Antibody Fv mutants against an archaeal Ssb-like OB fold protein

The target was an archaeal single-stranded DNA binding protein with an Ssb-like OB fold.

Target sequence: MKASEVKPDMRRIELELTIVEMEEPRPYTRRDGREGRVATATGEDDSGRVKVSLWDADVDRVKVGSRIKITNGYSRMFRGEVHVSSGIYGKLEVLS

Starting Fv, numbered sequentially along each chain: VH: DVQLQESGPGLVKPSQSLSLTCTVTGYSITSNYLLNWIRQFPGNKLEWMGYIQNNGDTFYNPSLKSRISITRDTSKNQFFLQLNSVTTEDTATYYCAITRNGILYWGQGTLVTVSA VL: DIVLTQSPTIMSVSPGEKVTLTCSASSSLGGDFFYWYQQKPGSSPKVWIYSADNLESGVPARFSGSGSGTSYSLTISSMEAEDAASYFCLQTIQDPLTFGGGTKLELK

All structures and binding effects here are model predictions, not experimental findings.

Once heavy-chain asparagine 54 to tyrosine and light-chain leucine 97 to phenylalanine were introduced, the predicted interaction strengthened. Tyr54 lay against target Lys7 and Met10, while heavy-chain Asn55 lost its hold on Met10. Phe97 rested on target Arg11, which leucine had only grazed. Aromatic rings suit such long side chains, though either mutation could have supplied the gain. This mutant became the parent.

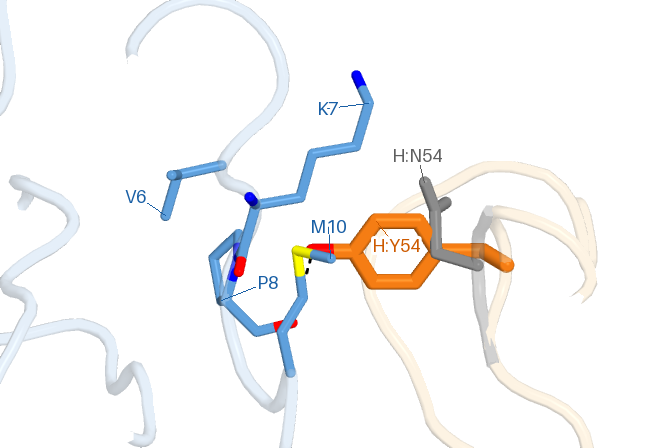
Heavy-chain asparagine 54 (gray) to tyrosine (orange), with target Val6, Lys7, Pro8 and Met10 (blue). Here and below, any dashes link polar atoms that lie close in one sampled model; a bond that most other predictions lack is treated as absent in the text.

Engineered into the parent, light-chain threonine 92 to phenylalanine loosened predicted binding. The backbone hydrogen bond to target Arg11 survived, but light-chain Phe33 lost target Arg76, which paired with light-chain Asp32 instead. The bulky ring may have disturbed its neighbors, and it was not kept.

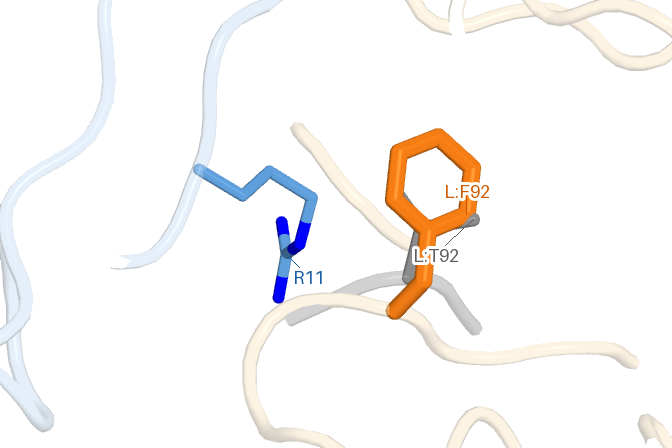
Light-chain threonine 92 to phenylalanine, with target Arg11.

When heavy-chain asparagine 32 to leucine and light-chain phenylalanine 33 to tyrosine were introduced, the modelled complex was weaker. Leu32 sat more closely against target Lys7 and Pro8, while Tyr33 kept target Tyr74 but lost Arg76 to light-chain Asp32. The contacts did not single out a cause, and the parent stayed.

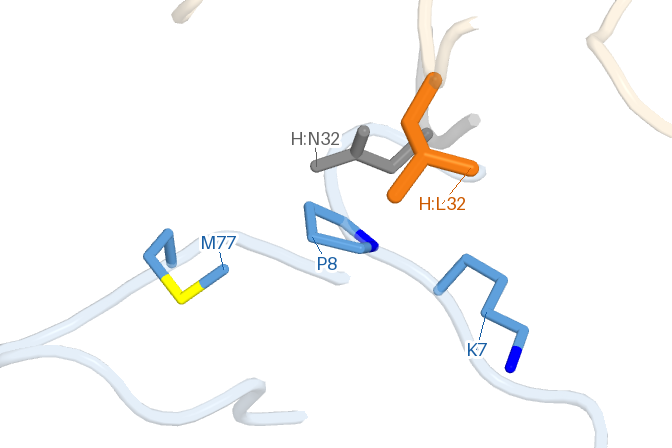
Heavy-chain asparagine 32 to leucine, with target Lys7, Pro8 and Met77.

Heavy-chain asparagine 55 to aspartate with light-chain aspartate 53 to glutamate was predicted to impair binding. Position 55 still only brushed target Met10, and Glu53 kept the salt bridge to target Arg31. Such similar contacts left the decline unexplained, and both mutations were dropped.

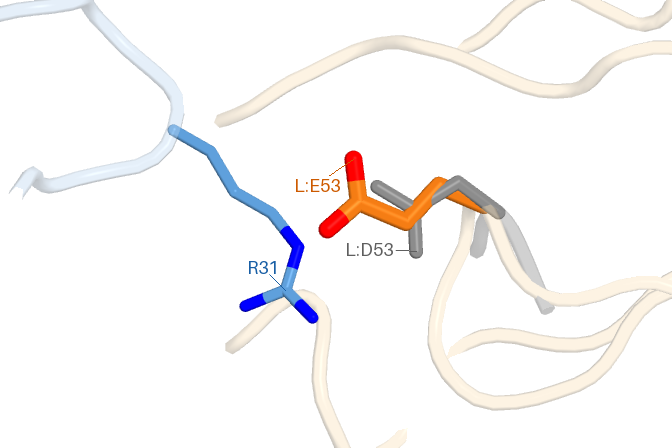
Light-chain aspartate 53 to glutamate, with target Arg31.

Once heavy-chain tyrosine 51 to leucine and light-chain phenylalanine 97 to serine were introduced, the predicted interaction weakened sharply. Leu51 still met target Arg11, but Ser97 hardly reached it, and light-chain Thr92 lost its backbone hydrogen bond to that arginine. Stripping the rings from around Arg11 probably left it poorly supported. The parent kept both.

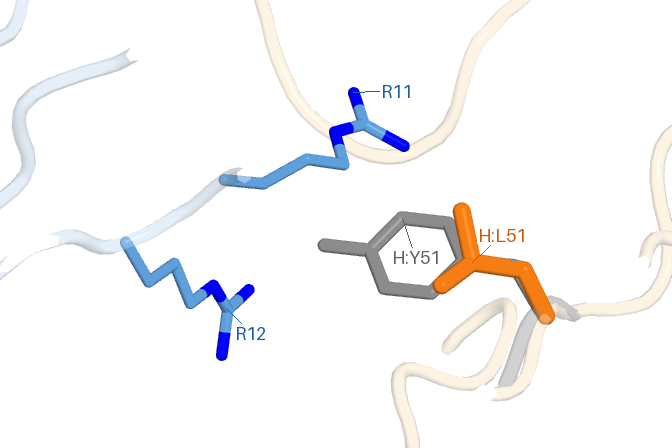
Heavy-chain tyrosine 51 to leucine, with target Arg11 and Arg12.

Engineered into the parent, heavy-chain tyrosine 33 to asparagine and light-chain aspartate 32 to arginine greatly loosened predicted binding. Heavy-chain position 33 was marginal before and after. Arg32, however, gave up the salt bridge to target Arg31 and put a positive charge beside target Arg76, making it the likelier cause. The mutant was discarded.

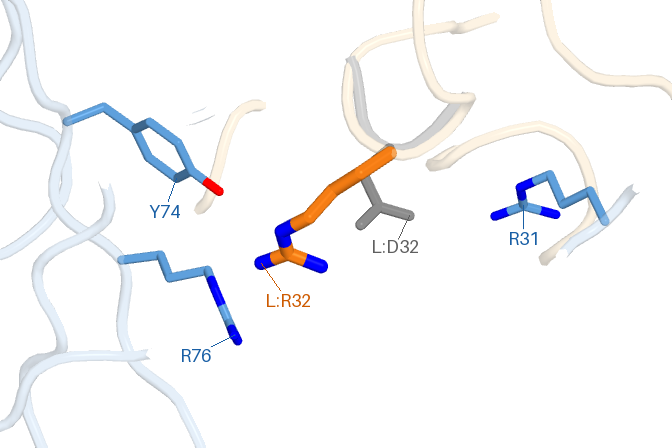
Light-chain aspartate 32 to arginine, with target Arg31, Tyr74 and Arg76.

When light-chain phenylalanine 33 to serine and threonine 92 to leucine were introduced, the modelled complex was much weaker. Leu92 retained the backbone hydrogen bond to target Arg11, but serine could not cover target Tyr74 and Arg76 as phenylalanine had. New contacts elsewhere apparently did not compensate, and neither mutation was kept.

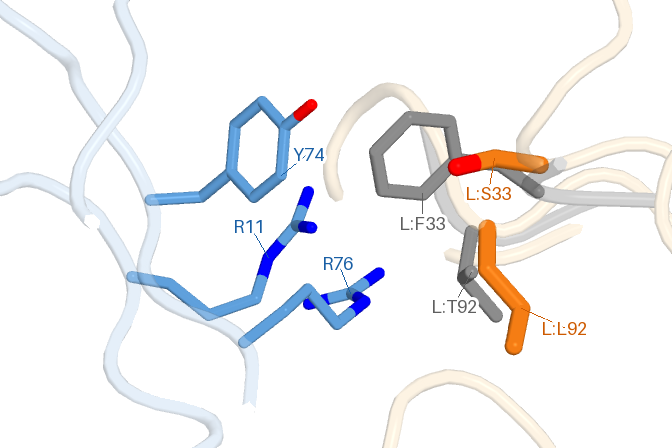
Light-chain phenylalanine 33 to serine and threonine 92 to leucine, with target Arg11, Tyr74 and Arg76.

Heavy-chain tyrosine 33 to lysine with tyrosine 54 to arginine was predicted to impair binding severely. Lys33 merely skirted target Pro8 and Asp9, as tyrosine had, while Arg54 stayed against target Lys7 but lost Met10. Added positive charge near a basic surface may have contributed. The parent was unchanged.

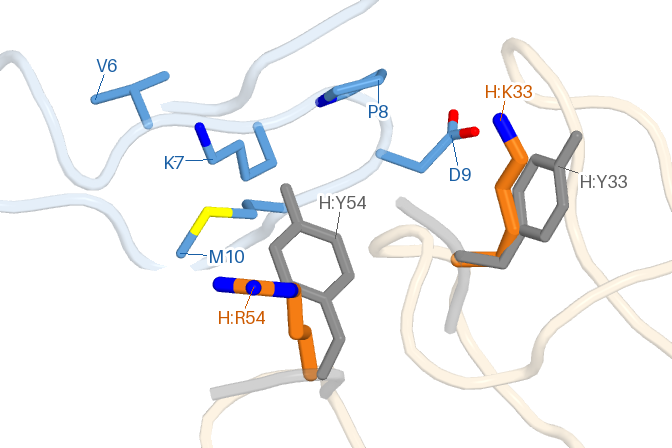
Heavy-chain tyrosine 33 to lysine and tyrosine 54 to arginine, with target Val6 through Met10.

Once light-chain isoleucine 93 to threonine and glutamine 94 to leucine were introduced, the predicted interaction strengthened. Both positions still lay against target Tyr89, although Thr93 no longer reached target Ile88. Leucine may make a better nonpolar partner for that ring than glutamine, but the mutations were not separated. Both entered the parent.

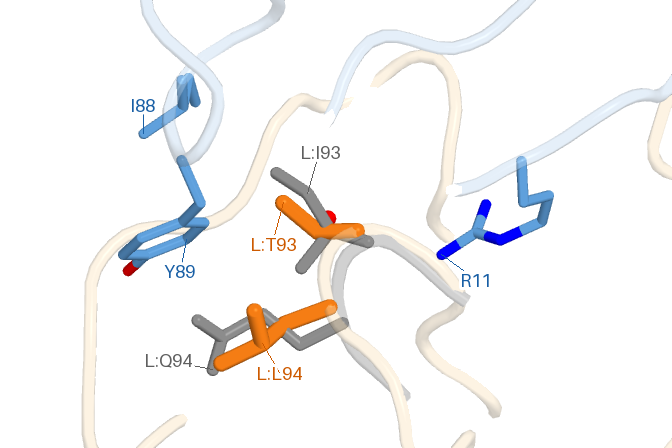
Light-chain isoleucine 93 to threonine and glutamine 94 to leucine, with target Arg11, Ile88 and Tyr89.

Engineered into this parent, heavy-chain tyrosine 33 to valine roughly preserved predicted binding. Tyrosine had rested against target Asp9, whereas valine made no lasting contact. The ring thus seemed dispensable, though with no gain the parent retained it.

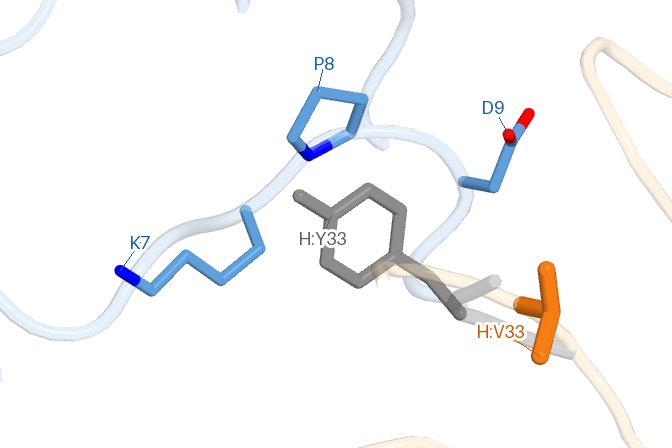
Heavy-chain tyrosine 33 to valine, with target Lys7, Pro8 and Asp9.

When light-chain glycine 30 to aspartate was introduced, the modelled complex was tighter. Glycine had scarcely reached target Ile88, and the new side chain settled against it. The added contact probably helped, and a negative charge may suit this arginine-rich face, although Asp30 formed no salt bridge. The mutation was carried forward.

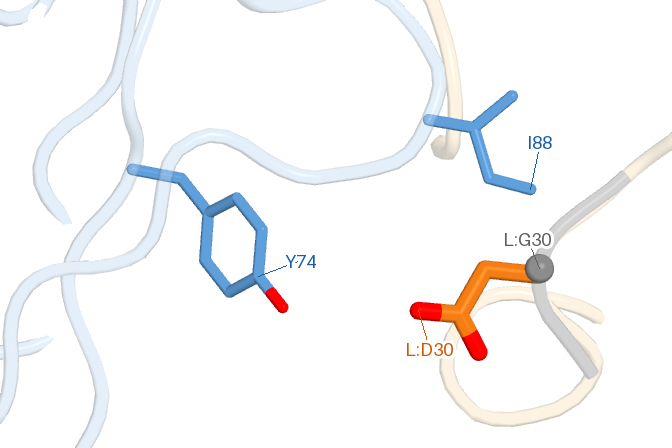
Light-chain glycine 30 to aspartate, with target Tyr74 and Ile88.

Heavy-chain asparagine 32 to glycine with asparagine 101 to serine made little difference to predicted binding. Gly32 gave up close contact with target Pro8, while Ser101 kept the hydrogen bond to target Asp9, presumably because it came from the backbone. Neither was adopted.

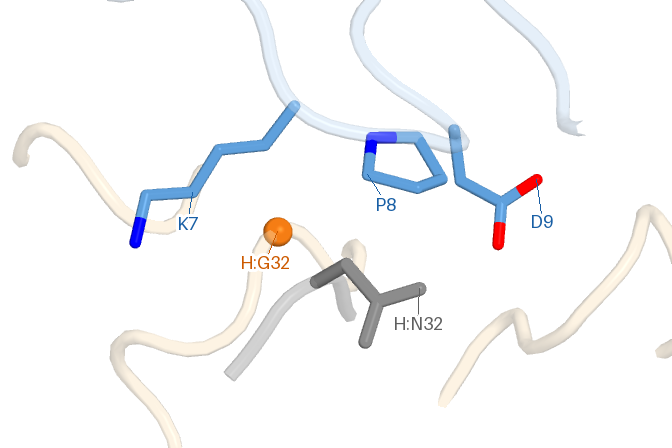
Heavy-chain asparagine 32 to glycine, with target Lys7, Pro8 and Asp9.

Once light-chain glycine 31 to isoleucine and aspartate 53 to methionine were introduced, the predicted interaction weakened. Ile31 gained contact with target Arg31, but Met53 could not keep the salt bridge to it, and light-chain Ser68 lost target Asp32. Nonpolar contact seemed a poor substitute for charge pairing, and the parent stayed.

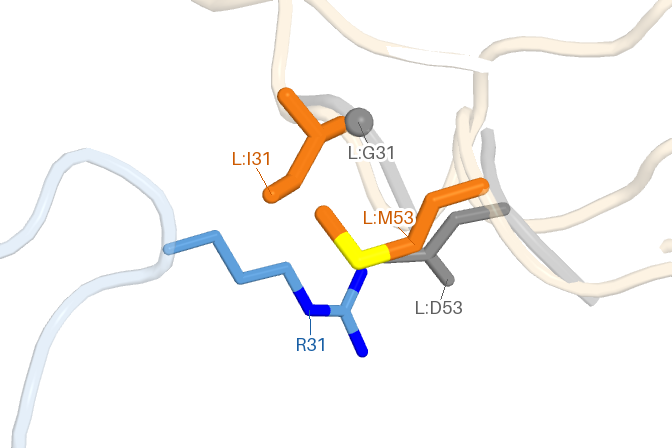
Light-chain glycine 31 to isoleucine and aspartate 53 to methionine, with target Arg31.

Engineered into the parent, heavy-chain arginine 100 to histidine and light-chain aspartate 95 to tyrosine greatly loosened predicted binding. Position 100 remained peripheral to target Asp9. Tyr95 forfeited the salt bridges to target Arg11 and Arg12, and Arg11 traded heavy-chain Leu34, Tyr51 and Gln53 for new light-chain contacts. Asp95 had probably held that arginine in place. Both mutations were rejected.

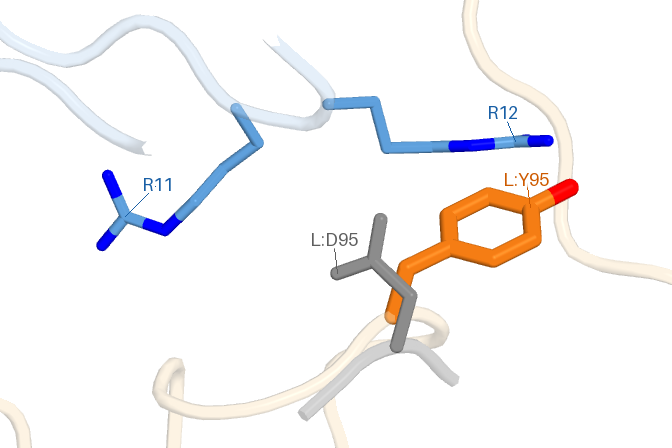
Light-chain aspartate 95 to tyrosine, with target Arg11 and Arg12.

When heavy-chain tyrosine 54 to arginine and asparagine 101 to threonine were introduced, the modelled complex was about as tight as before. Arg54 put a like charge near target Lys7, and the backbone hydrogen bonds from heavy-chain positions 101 and 102 to target Asp9 disappeared. The contacts did not explain this tolerance, which cast suspicion on Lys33 in the earlier Arg54 mutant. The parent was retained.

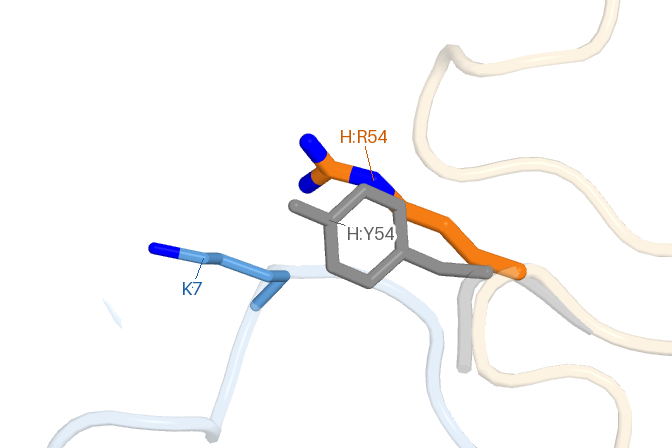
Heavy-chain tyrosine 54 to arginine, with target Lys7.

Heavy-chain asparagine 32 to glycine, alone, made little difference to predicted binding. Contact with target Pro8 again faded, perhaps offset by a new backbone hydrogen bond from heavy-chain Thr30 to target Lys7. Asn32 stayed in the parent.

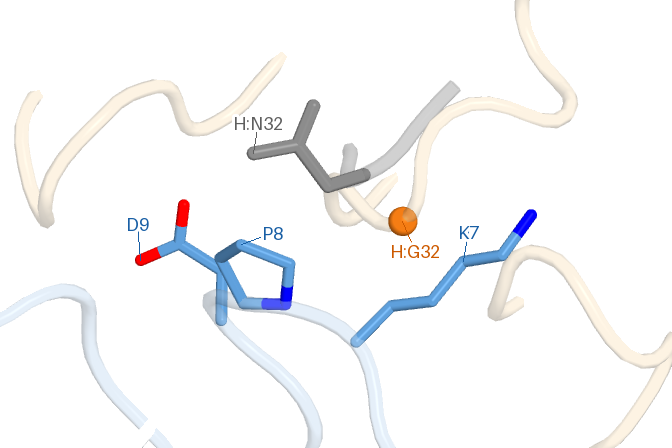
Heavy-chain asparagine 32 to glycine, with target Lys7, Pro8 and Asp9.

Once the reversion of heavy-chain tyrosine 54 to asparagine was introduced, the predicted interaction persisted almost unaltered. Asparagine lost the contact with target Lys7 at no evident cost, suggesting that light-chain Phe97 had supplied more of the first mutant's gain. Tyr54 was nevertheless kept.

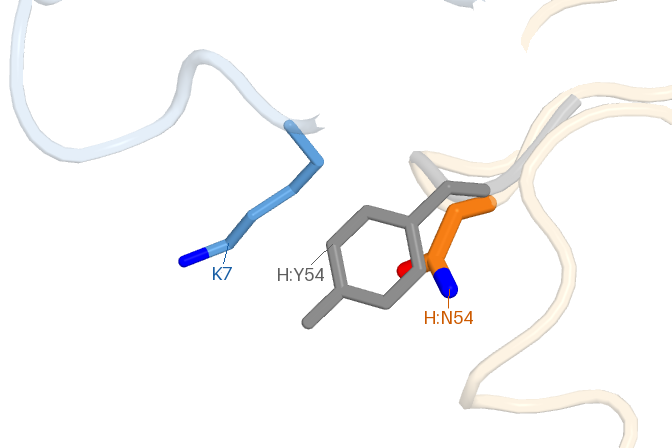
Heavy-chain tyrosine 54 to asparagine, with target Lys7.

Engineered into the parent, light-chain serine 27 to proline and aspartate 95 to valine loosened predicted binding. Pro27 gained contact with target Tyr89. Val95 touched target Arg11 and Arg12, with a backbone hydrogen bond to the latter, but could form no salt bridge. Arg11 again left heavy-chain Leu34, Tyr51 and Gln53, reinforcing the case for an acid at 95. The mutant was dropped.

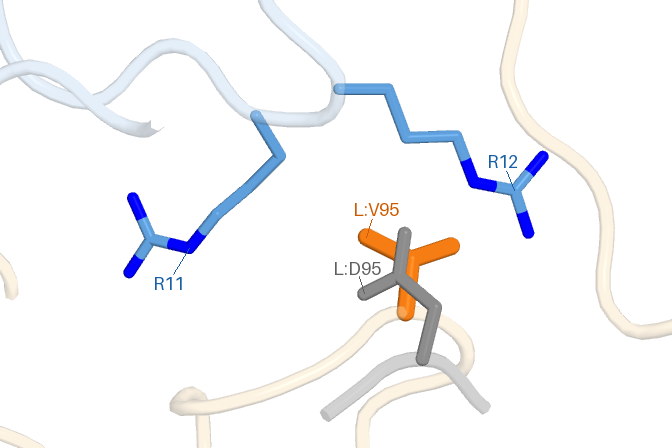
Light-chain aspartate 95 to valine, with target Arg11 and Arg12.

The best design carried heavy-chain Tyr54 and light-chain Asp30, Thr93, Leu94 and Phe97. It was predicted to bind far better than the starting Fv, with a confidently modelled interface.

Final sequence: VH: DVQLQESGPGLVKPSQSLSLTCTVTGYSITSNYLLNWIRQFPGNKLEWMGYIQYNGDTFYNPSLKSRISITRDTSKNQFFLQLNSVTTEDTATYYCAITRNGILYWGQGTLVTVSA VL: DIVLTQSPTIMSVSPGEKVTLTCSASSSLDGDFFYWYQQKPGSSPKVWIYSADNLESGVPARFSGSGSGTSYSLTISSMEAEDAASYFCLQTTLDPFTFGGGTKLELK

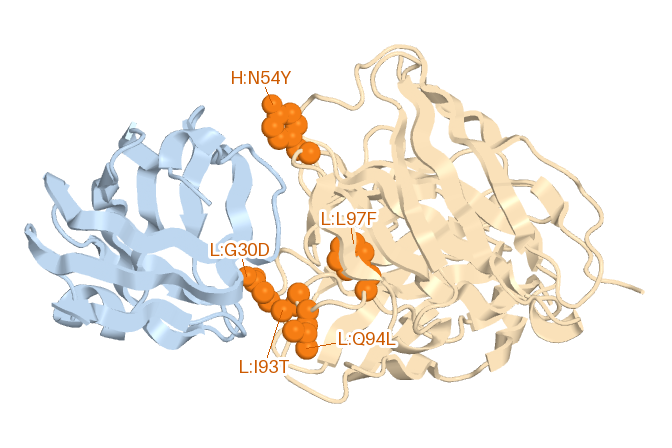
The final complex, with the target pale blue, the Fv pale orange and the mutated side chains as orange spheres.

Overall, the predictions favored acids facing the target's arginines: light-chain Asp95 for Arg11 and Arg12, Asp32 for Arg31 and Arg76, and Asp53 for Arg31. They also favored aromatic rings at heavy-chain 51 and light-chain 97 around target Arg11, and phenylalanine at light-chain 33 against target Tyr74. At target Ile88 and Tyr89, they preferred light-chain aspartate over glycine at 30, with Thr93 and Leu94 as a pair.

The modelled interface was more forgiving along target Lys7 to Asp9, where heavy-chain 32, 33, 54 and 101 each accepted some substitutions. The predictions argued against a bulky ring at light-chain 92 and, on evidence from paired mutations, against neutralizing or reversing the acids or shrinking the rings at target Arg11 and Tyr74.